Our starting design is a nanobody seated against a cupin type-2 domain-containing protein from Actinomycetes. Nothing here is measured in the laboratory: the structures and the effects on binding are all computed.

Here is the target: MSAPSLGQHVMVGKLPTTFEVLADQVADAYSVVRQIIPPAVLMLPHTHENEDQVAIVLRGHLGVLVGAREWTVGPGEIAVRPRGLVHSVWNATSEDVEILEITSPGGFEHYFVSMGDLTARDALAQAPQLAAEWRISQSPEIAARLAEQFGVAL

And here is the starting nanobody: QVQLVESGGGSVQAGGSLRLSCAASGSTFRIFIVGWFRQAPGKEREGVAALRTRIGKTYYADSVKGRFTVSLDNAKNTVYLQMNSLKPEDTALYYCAAPVYLSDKYLDPSEYNYWGQGTQVTVSA

Here is the predicted structure of the unmutated complex.
């Protein structure tokens, strides 16, 4: 597993991901990646124990779940996903959604690098063990509901 | 993969000093903080000191404040624990550790994932 580099591109599952801000630039306060969410893609609903995330939508319209709330976020708008609440995002439209994903505290870029490695090695079956290491719990039952409701898939 | 190796343990009389070393190797770019922990026989592992490696901020358990100092040599990827005015109750197996993620519970051993093998410190009365 190699260090992330600024501007490095990896595939995190189905999501093209670019590293925009690394923790070492900002005293470990946060990190930023840019992600493209293709049409019909759903991110597995999950809960972070240790990270807060903010998505800023650059283009497209992003479906968002936080806790019990579901809504749509458009260009220039922000979705705050605090730790301790289940969250998910999806693209129920026919065009790409592009976001900046801010994660605090910093260091989460290492999770994205690890997911990129698993994706490149066709080893996503190991993703649950990686999530557990980061104390990220997964809610696959919520994924089934969102998939049916919005016509999206993992 | 972060590997941590402690050294510098030994036996000293009360009032003495020791310096422990924690040498880091492997994916050291993942290290945001290094914590020092200790475990005395029959007791739970407890936090002693921690150092935020990029900003140099330090944290200490109340029991060691003023006696222990943590520092970093970036060129050697090595964190030191300088232990002065040692007491018999400082006798323990000392570990350095680093986490997968950064949390604000710097002295909580449950927040750390990569552990060294430990180095014994024995302080005789």
């Amino acid at each position: 597993m190699s260090a992330p580099s600024l501007g490095q591109h990896v595939m995190v599952g189905k999501l093209p991901t670019t590293f925009e801000v690394l923790a070492d630039q900002v005293a470990d306060a946060y990190s930023v990646v840019r992600q493209i969410i293709p049409p019909a893609v759903l991110m597995l609903p999950h809960t972070h124990e240790n990270e807060d995330q903010v998505a800023i939508v650059l283009r497209g319209h992003l479906g968002v779940l936080v806790g019990a709330r579901e809504w749509t976020v458009g260009p220039g708008e922000i979705a705050v996903r605090p730790r301790g609440l289940v969250h998910s995002v999806w693209n129920a439209t026919s065009e790409d959604v592009e976001i900046l994903e801010i994660t605090s505290p910093g260091g989460f870029e290492h999770y994205f690098v690890s997911m990129g490695d698993l994706t490149a090695r066709d080893a996503l079956a190991q993703a649950p063990q990686l999530a557990a290491e980061w104390r990220i719990s997964q809610s696959p039952e919520i994924a089934a509901r969102l998939a049916e409701q919005f016509g999206v898939a993992l | 993969q972060v590997q941590l190796v402690e050294s510098g343990g030994g036996s000293v009389q009360a009032g003495g000093s020791l310096r422990l070393s924690c040498a880091a190797s492997g994916s050291t770019f993942r290290i945001f903080i290094v914590g020092w922990f200790r475990q005395a026989p029959g007791k739970e592992r407890e936090g002693v000191a921690a150092l935020r490696t990029r900003i140099g901020k330090t944290y200490y358990a109340d029991s060691v404040k003023g006696r222990f100092t943590v520092s970093l040599d970036n060129a050697k990827n090595t964190v030191y624990l300088q232990m002065n005015s040692l007491k018999p109750e400082d006798t323990a197996l000392y570990y350095c550790a680093a986490p997968v993620y950064l949390s604000d519970k710097y002295l909580d051993p449950s927040e750390y994932n990569y552990w060294g093998q430990g180095t014994q410190v024995t302080v005789s009365a």

We number residues sequentially along each chain, not by an antibody scheme. All three binding loops take part. In CDR1, Phe29 and Arg30 lie against the target's N-terminal stretch and His110, while Phe32 meets its Asp28, Gly107 and His110. In CDR2, Arg52 and Arg54 form salt bridges with target Asp28, and Ile55 rests on target Ala27. CDR3 reaches the target's Asn50, Pro105 and the stretch from Glu133 to Arg135. Each variant is built on, and compared with, the best design so far, which we call the reference.

## Variant 1

The predicted effect of p.Ile55Leu on binding is strongly negative. Ile55 in CDR2 leans on target Ala27, but with leucine the nanobody can no longer be placed reliably. The side chains are isomers, so the position of the branch may matter, although so modest a contact hardly explains so large a loss. We keep the starting design.

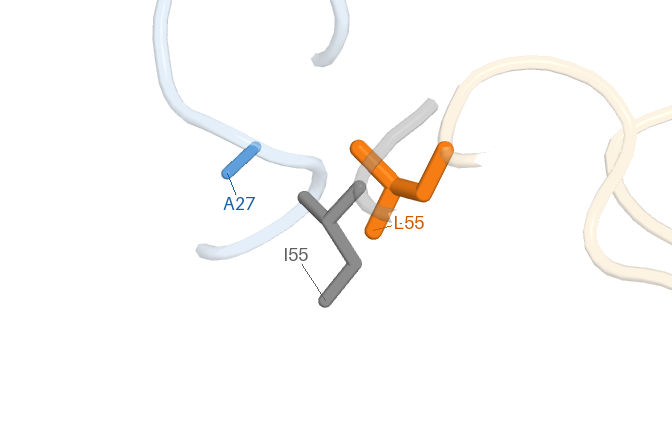
Here is p.Ile55Leu beside target Ala27, with the old side chain gray, the new one orange and the target blue. Each close-up shows one of several predicted models, with close polar atoms joined by dashes; the discussion ignores those that don't recur across predictions.

## Variant 2

When p.Phe29Trp and p.Glu111Tyr are applied, contact with the target is expected to strengthen. In CDR1, tryptophan lays a larger ring against the same target residues, Ser2, Ala3, Pro4 and His110. In CDR3, Tyr111 gives up glutamate's salt bridge and merely grazes target Arg135, but a repulsive charge near target Glu49 is gone, and binder Lys105 now pairs with Glu49. Either mutation could be responsible, and both enter the reference.

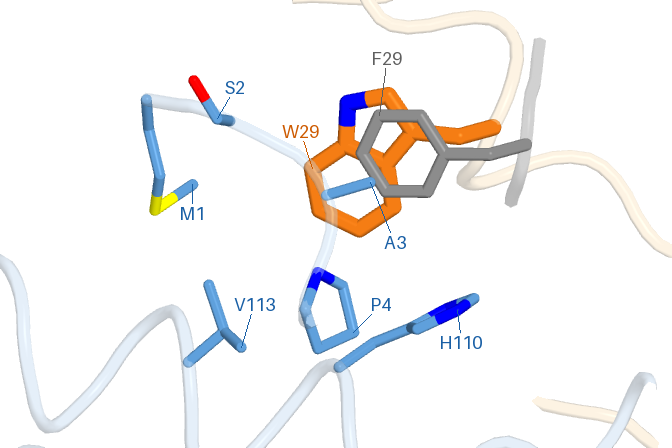
We see p.Phe29Trp with target Met1 through Pro4, His110 and Val113.

## Variant 3

The mutation p.Phe32Ala makes predicted binding much weaker. This CDR1 ring touches target Asp28, Gly107 and His110, and cutting it to a methyl group leaves no dependable model of the complex. In this design, the ring may help seat the nanobody. Phe32 stays.

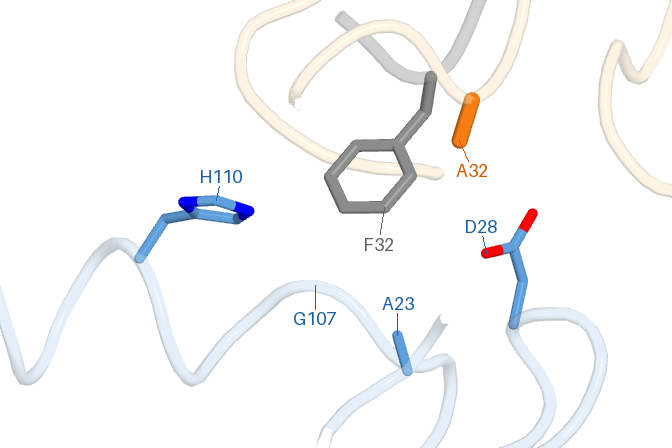
This is p.Phe32Ala near target Ala23, Asp28, Gly107 and His110.

## Variant 4

Judged against the reference, the p.Tyr101Phe variant's modelled hold on the target is firmer. With or without its hydroxyl, this CDR3 ring nestles against target Asn50, Trp134 and Arg135. Meanwhile, binder Leu102 leaves target Pro105, and binder Lys105 loses its bridge to target Glu49. These contacts do not explain the gain, but Phe101 is carried forward.

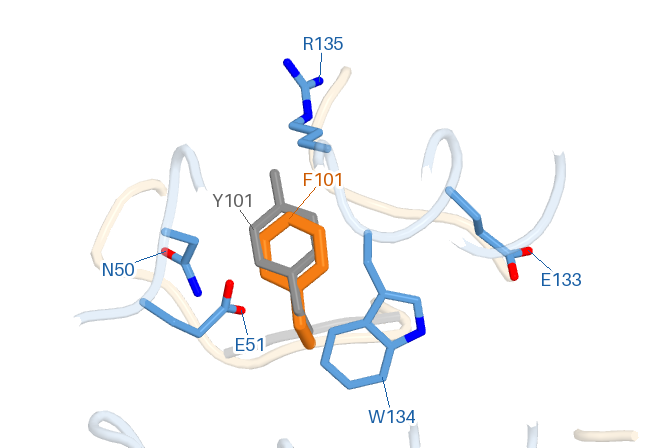
Target Asn50, Trp134 and Arg135 appear with p.Tyr101Phe.

## Variant 5

The computed effect of p.Pro99Arg, p.Phe101Tyr and p.Ser103Gly, all in CDR3, on binding is positive. Position 99 has no lasting target contact before or after, and the restored Tyr101 keeps the same neighbours. Gly103 brushes target Asn50, as serine does, and now target Pro105 too.

The larger shifts occur elsewhere. Binder Trp29 extends to target Met1 and Val113, and binder Arg30 gains a salt bridge with target Glu133, while binder Leu102 loses a backbone hydrogen bond to target Asn50. Removing proline and adding glycine both free the backbone, perhaps letting the nanobody resettle. We cannot separate the three mutations, and all join the reference.

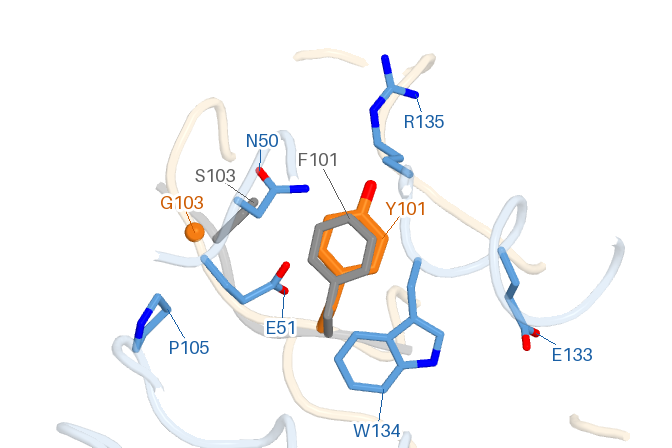
Here p.Phe101Tyr and p.Ser103Gly are drawn with target Asn50, Pro105, Trp134 and Arg135.

## Variant 6

With p.Tyr114Met, contact with the target is predicted to weaken. Tyr114 in CDR3 hydrogen-bonds to target Glu133, whereas methionine has no hydroxyl and only skims it. Binder Asn113 also loses its hydrogen bond to the Glu133 backbone. A new contact between binder Val100 and target Trp134 apparently cannot repay those polar losses, so Tyr114 remains.

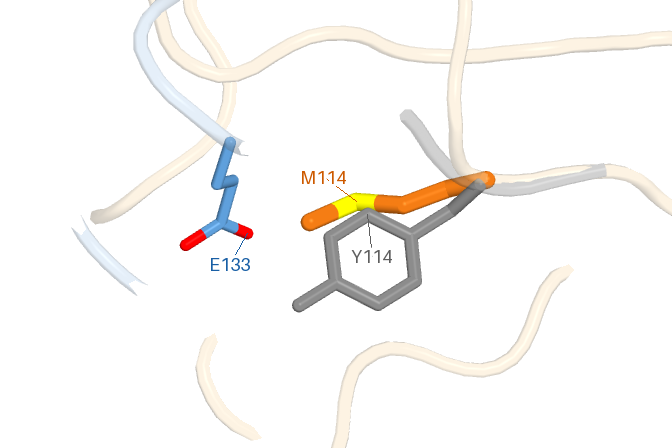
This view shows p.Tyr114Met beside target Glu133.

## Variant 7

Together, p.Arg52Tyr and p.Tyr101Trp make computed binding much weaker. In CDR2, the salt bridge from position 52 to target Asp28 becomes a hydrogen bond, and binder Phe32 loses touch with that aspartate. Trp101 keeps tyrosine's neighbours and adds a hydrogen bond to the backbone of target Glu133. The lost charge pairing is the likelier cause, though tryptophan's bulk may contribute. Neither mutation is kept.

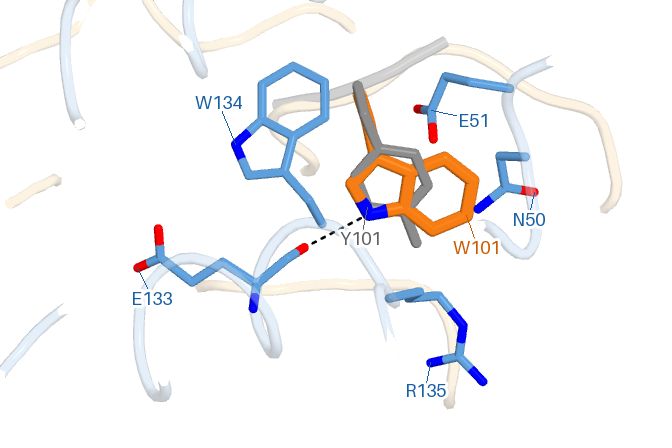
We see p.Tyr101Trp with target Asn50 and Glu133 through Arg135.

## Variant 8

We return to p.Phe32Ala, and against the present reference its predicted hold is firmer. Alanine gives up the ring's contacts with target Asp28, Gly107 and His110. Elsewhere, binder Ile55 reaches target Asp28 and binder Val100 reaches target Trp134, although hydrogen bonds from binder Ser110, Tyr111 and Asn113 disappear.

Recall that this mutation fares very badly in variant 3. The backgrounds differ only by Arg99 and Gly103, so the altered CDR3 may support a seating that suits a smaller residue at 32. Ala32 enters the reference.

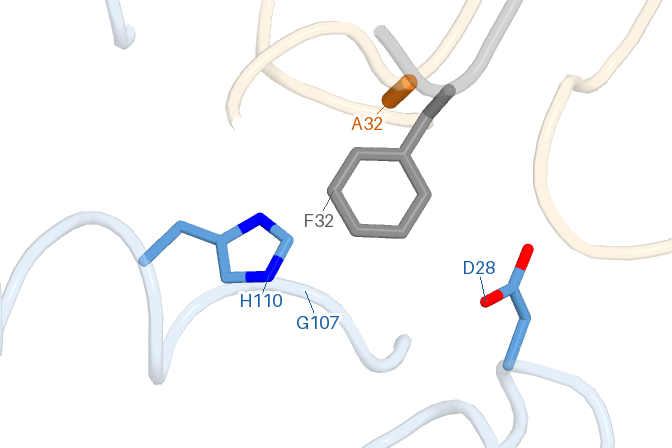
Target Asp28, Gly107 and His110 are drawn with p.Phe32Ala.

## Variant 9

The modelled effect of p.Arg30Glu on binding is strongly negative. Reversing this CDR1 charge turns a salt bridge with target Glu133 into a meeting of like charges, and binder Trp29 slips off target Pro4 and Val113. Glu30 does touch target His110 and hydrogen-bond to target Ser114, and binder Asn113 regains its bond to the Glu133 backbone, but these seem poor compensation. Arg30 stays.

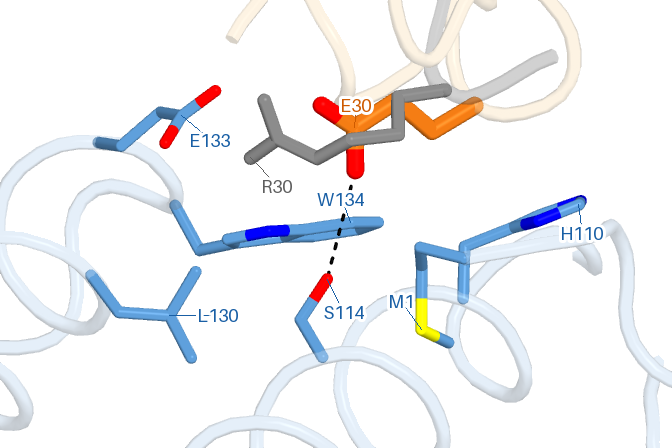
Here is p.Arg30Glu near target His110, Ser114 and Glu133.

## Variant 10

When p.Ile55Tyr, p.Tyr101Gln and p.Ser110Gln are applied, binding is expected to weaken sharply. Tyr55 still lies against target Ala27 and Asp28. Gln101 keeps its neighbours and hydrogen-bonds to the backbone of target Trp134, while binder Gln110 gains a backbone hydrogen bond to target Arg135. Binder Arg54 and Asn113 also gain contacts, though Trp29 loses target Pro4.

The contacts do not account for such a drop. Losing the aromatic surface at 101 or changing the shape at 55 might, and the reference is unchanged.

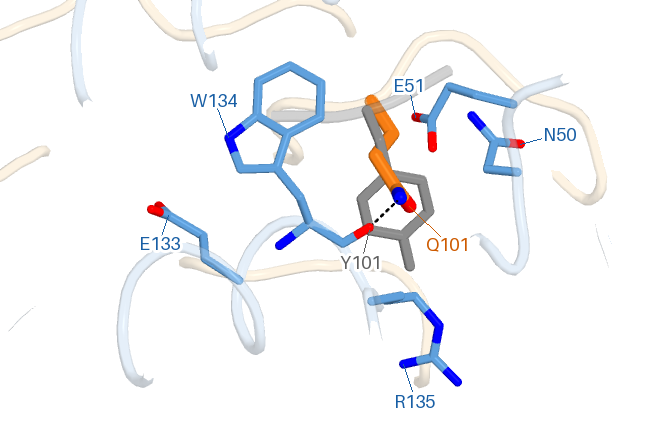
This is p.Tyr101Gln among target Asn50, Trp134 and Arg135.

## Variant 11

The pair p.Arg52Lys and p.Asn113Ser makes predicted binding weaker. Lysine keeps the positive charge yet scarcely reaches target Asp28, and binder Arg54 leaves that aspartate for target His110, so both salt bridges go. In CDR3, Leu102 picks up target Gly106, and position 113 stays in faint contact with target Glu133. Arginine's reach and forked tip probably matter beyond charge, though we cannot exclude an effect of the serine. We keep neither mutation.

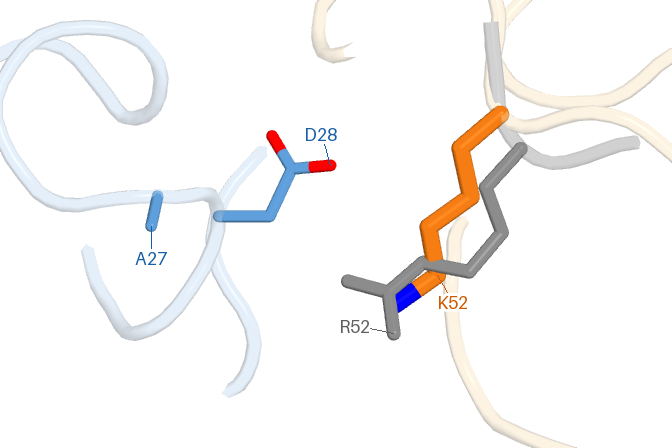
We see p.Arg52Lys beside target Ala27 and Asp28.

## Variant 12

Compared with the reference, the variant carrying p.Arg52Asp, p.Leu102Phe and p.Gly103Pro has a far looser computed hold. No reliable complex emerges, so we reason from the old contacts. Asp52 would put an acid beside target Asp28, phenylalanine might crowd leucine's place against target Asp28 and Pro105, and proline would stiffen CDR3 near target Asn50. Any of these could hurt, and none is retained.

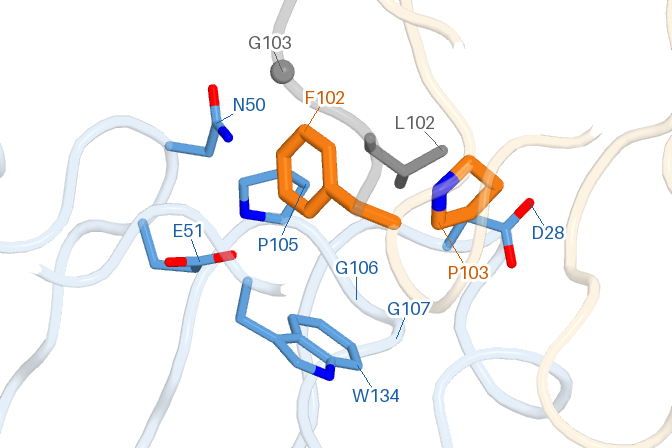
Here p.Leu102Phe and p.Gly103Pro appear with target Asp28, Asn50 and Pro105.

## Variant 13

The predicted effect of p.Tyr111Leu on binding is roughly neutral. Leucine rests against target Arg135 just as tyrosine does, suggesting that this CDR3 position needs neither the ring nor its hydroxyl. With no clear gain, the reference keeps Tyr111.

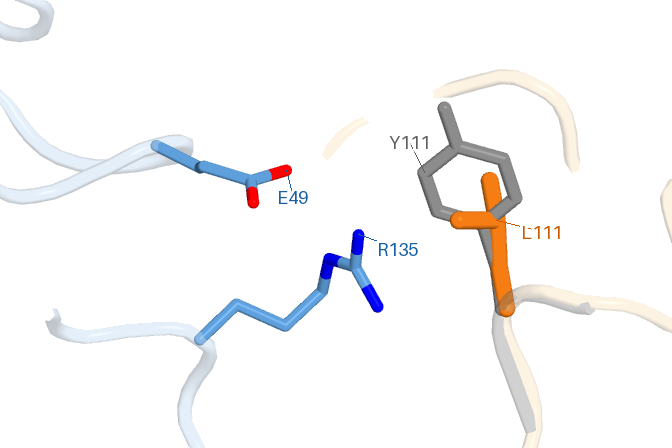
Target Glu49 and Arg135 are shown with p.Tyr111Leu.

## Variant 14

With p.Ser27Thr, p.Trp29Asp and p.Arg52His, contact with the target is expected to weaken greatly. The nanobody's position becomes uncertain. Its Ser27, in CDR1, has no stable contact to lose, but Trp29 covers target Met1 through Pro4, His110 and Val113, with a backbone hydrogen bond to His110. A small, charged aspartate is unlikely to replace that surface, and a shorter, mostly neutral His52 is a doubtful partner for target Asp28. We cannot apportion the loss, and all three are dropped.

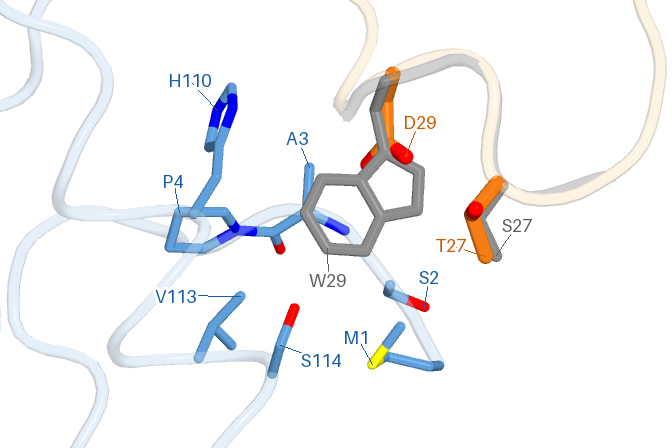
Laid onto the reference's pose, p.Trp29Asp and p.Ser27Thr appear with target Met1 through Pro4, His110 and Val113.

## Variant 15

The mutation p.Arg52Ile makes modelled binding much weaker. Short, nonpolar isoleucine hardly meets target Asp28, and the salt bridge vanishes. A new hydrogen bond from binder Tyr111 to target Glu49 does not appear to compensate. Because position 52 changes alone here, this is our clearest evidence for Arg52, which stays.

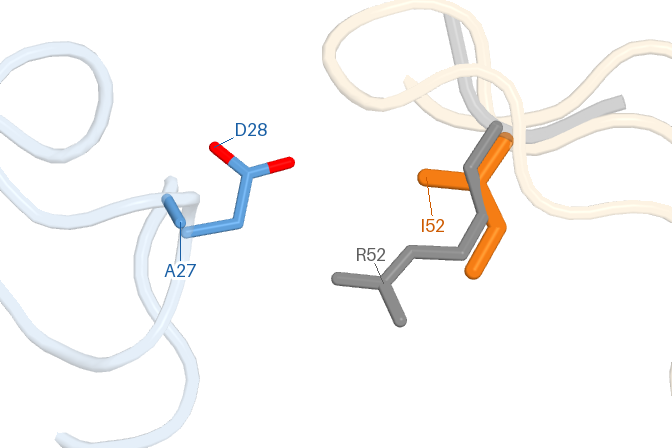
This view shows p.Arg52Ile with target Ala27 and Asp28.

## What this target wants

The best design is variant 8, predicted to bind far better than the start. It carries p.Phe29Trp, p.Phe32Ala, p.Pro99Arg, p.Ser103Gly and p.Glu111Tyr.

Here is its sequence: QVQLVESGGGSVQAGGSLRLSCAASGSTWRIAIVGWFRQAPGKEREGVAALRTRIGKTYYADSVKGRFTVSLDNAKNTVYLQMNSLKPEDTALYYCAARVYLGDKYLDPSYYNYWGQGTQVTVSA

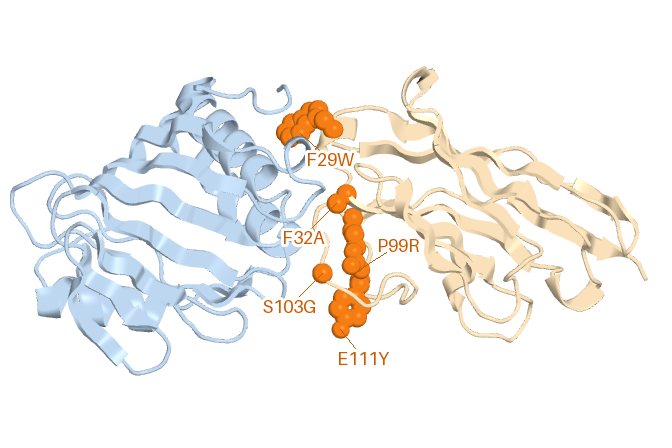
The whole final complex shows the target in pale blue, the binder in pale orange and the side chains that differ from the start as orange spheres.

The predictions favor arginines facing the target's acids: binder positions 52 and 54 against Asp28, and 30 against Glu133, which also accepts a hydrogen bond from binder Tyr114. Around these, they favor a broad aromatic at 29 over the target's N-terminus, isoleucine at 55, and tyrosine or phenylalanine at 101 against target Asn50, Trp134 and Arg135, flanked by nonpolar Val100 and Leu102. Binder position 111 accepts tyrosine or leucine.

They argue against replacing Arg52, since every variant that does so falls behind, and against placing acids beside the target's acids. And they favor alanine at 32 only once CDR3 carries Arg99 and Gly103, so judge each mutation in the design that will carry it.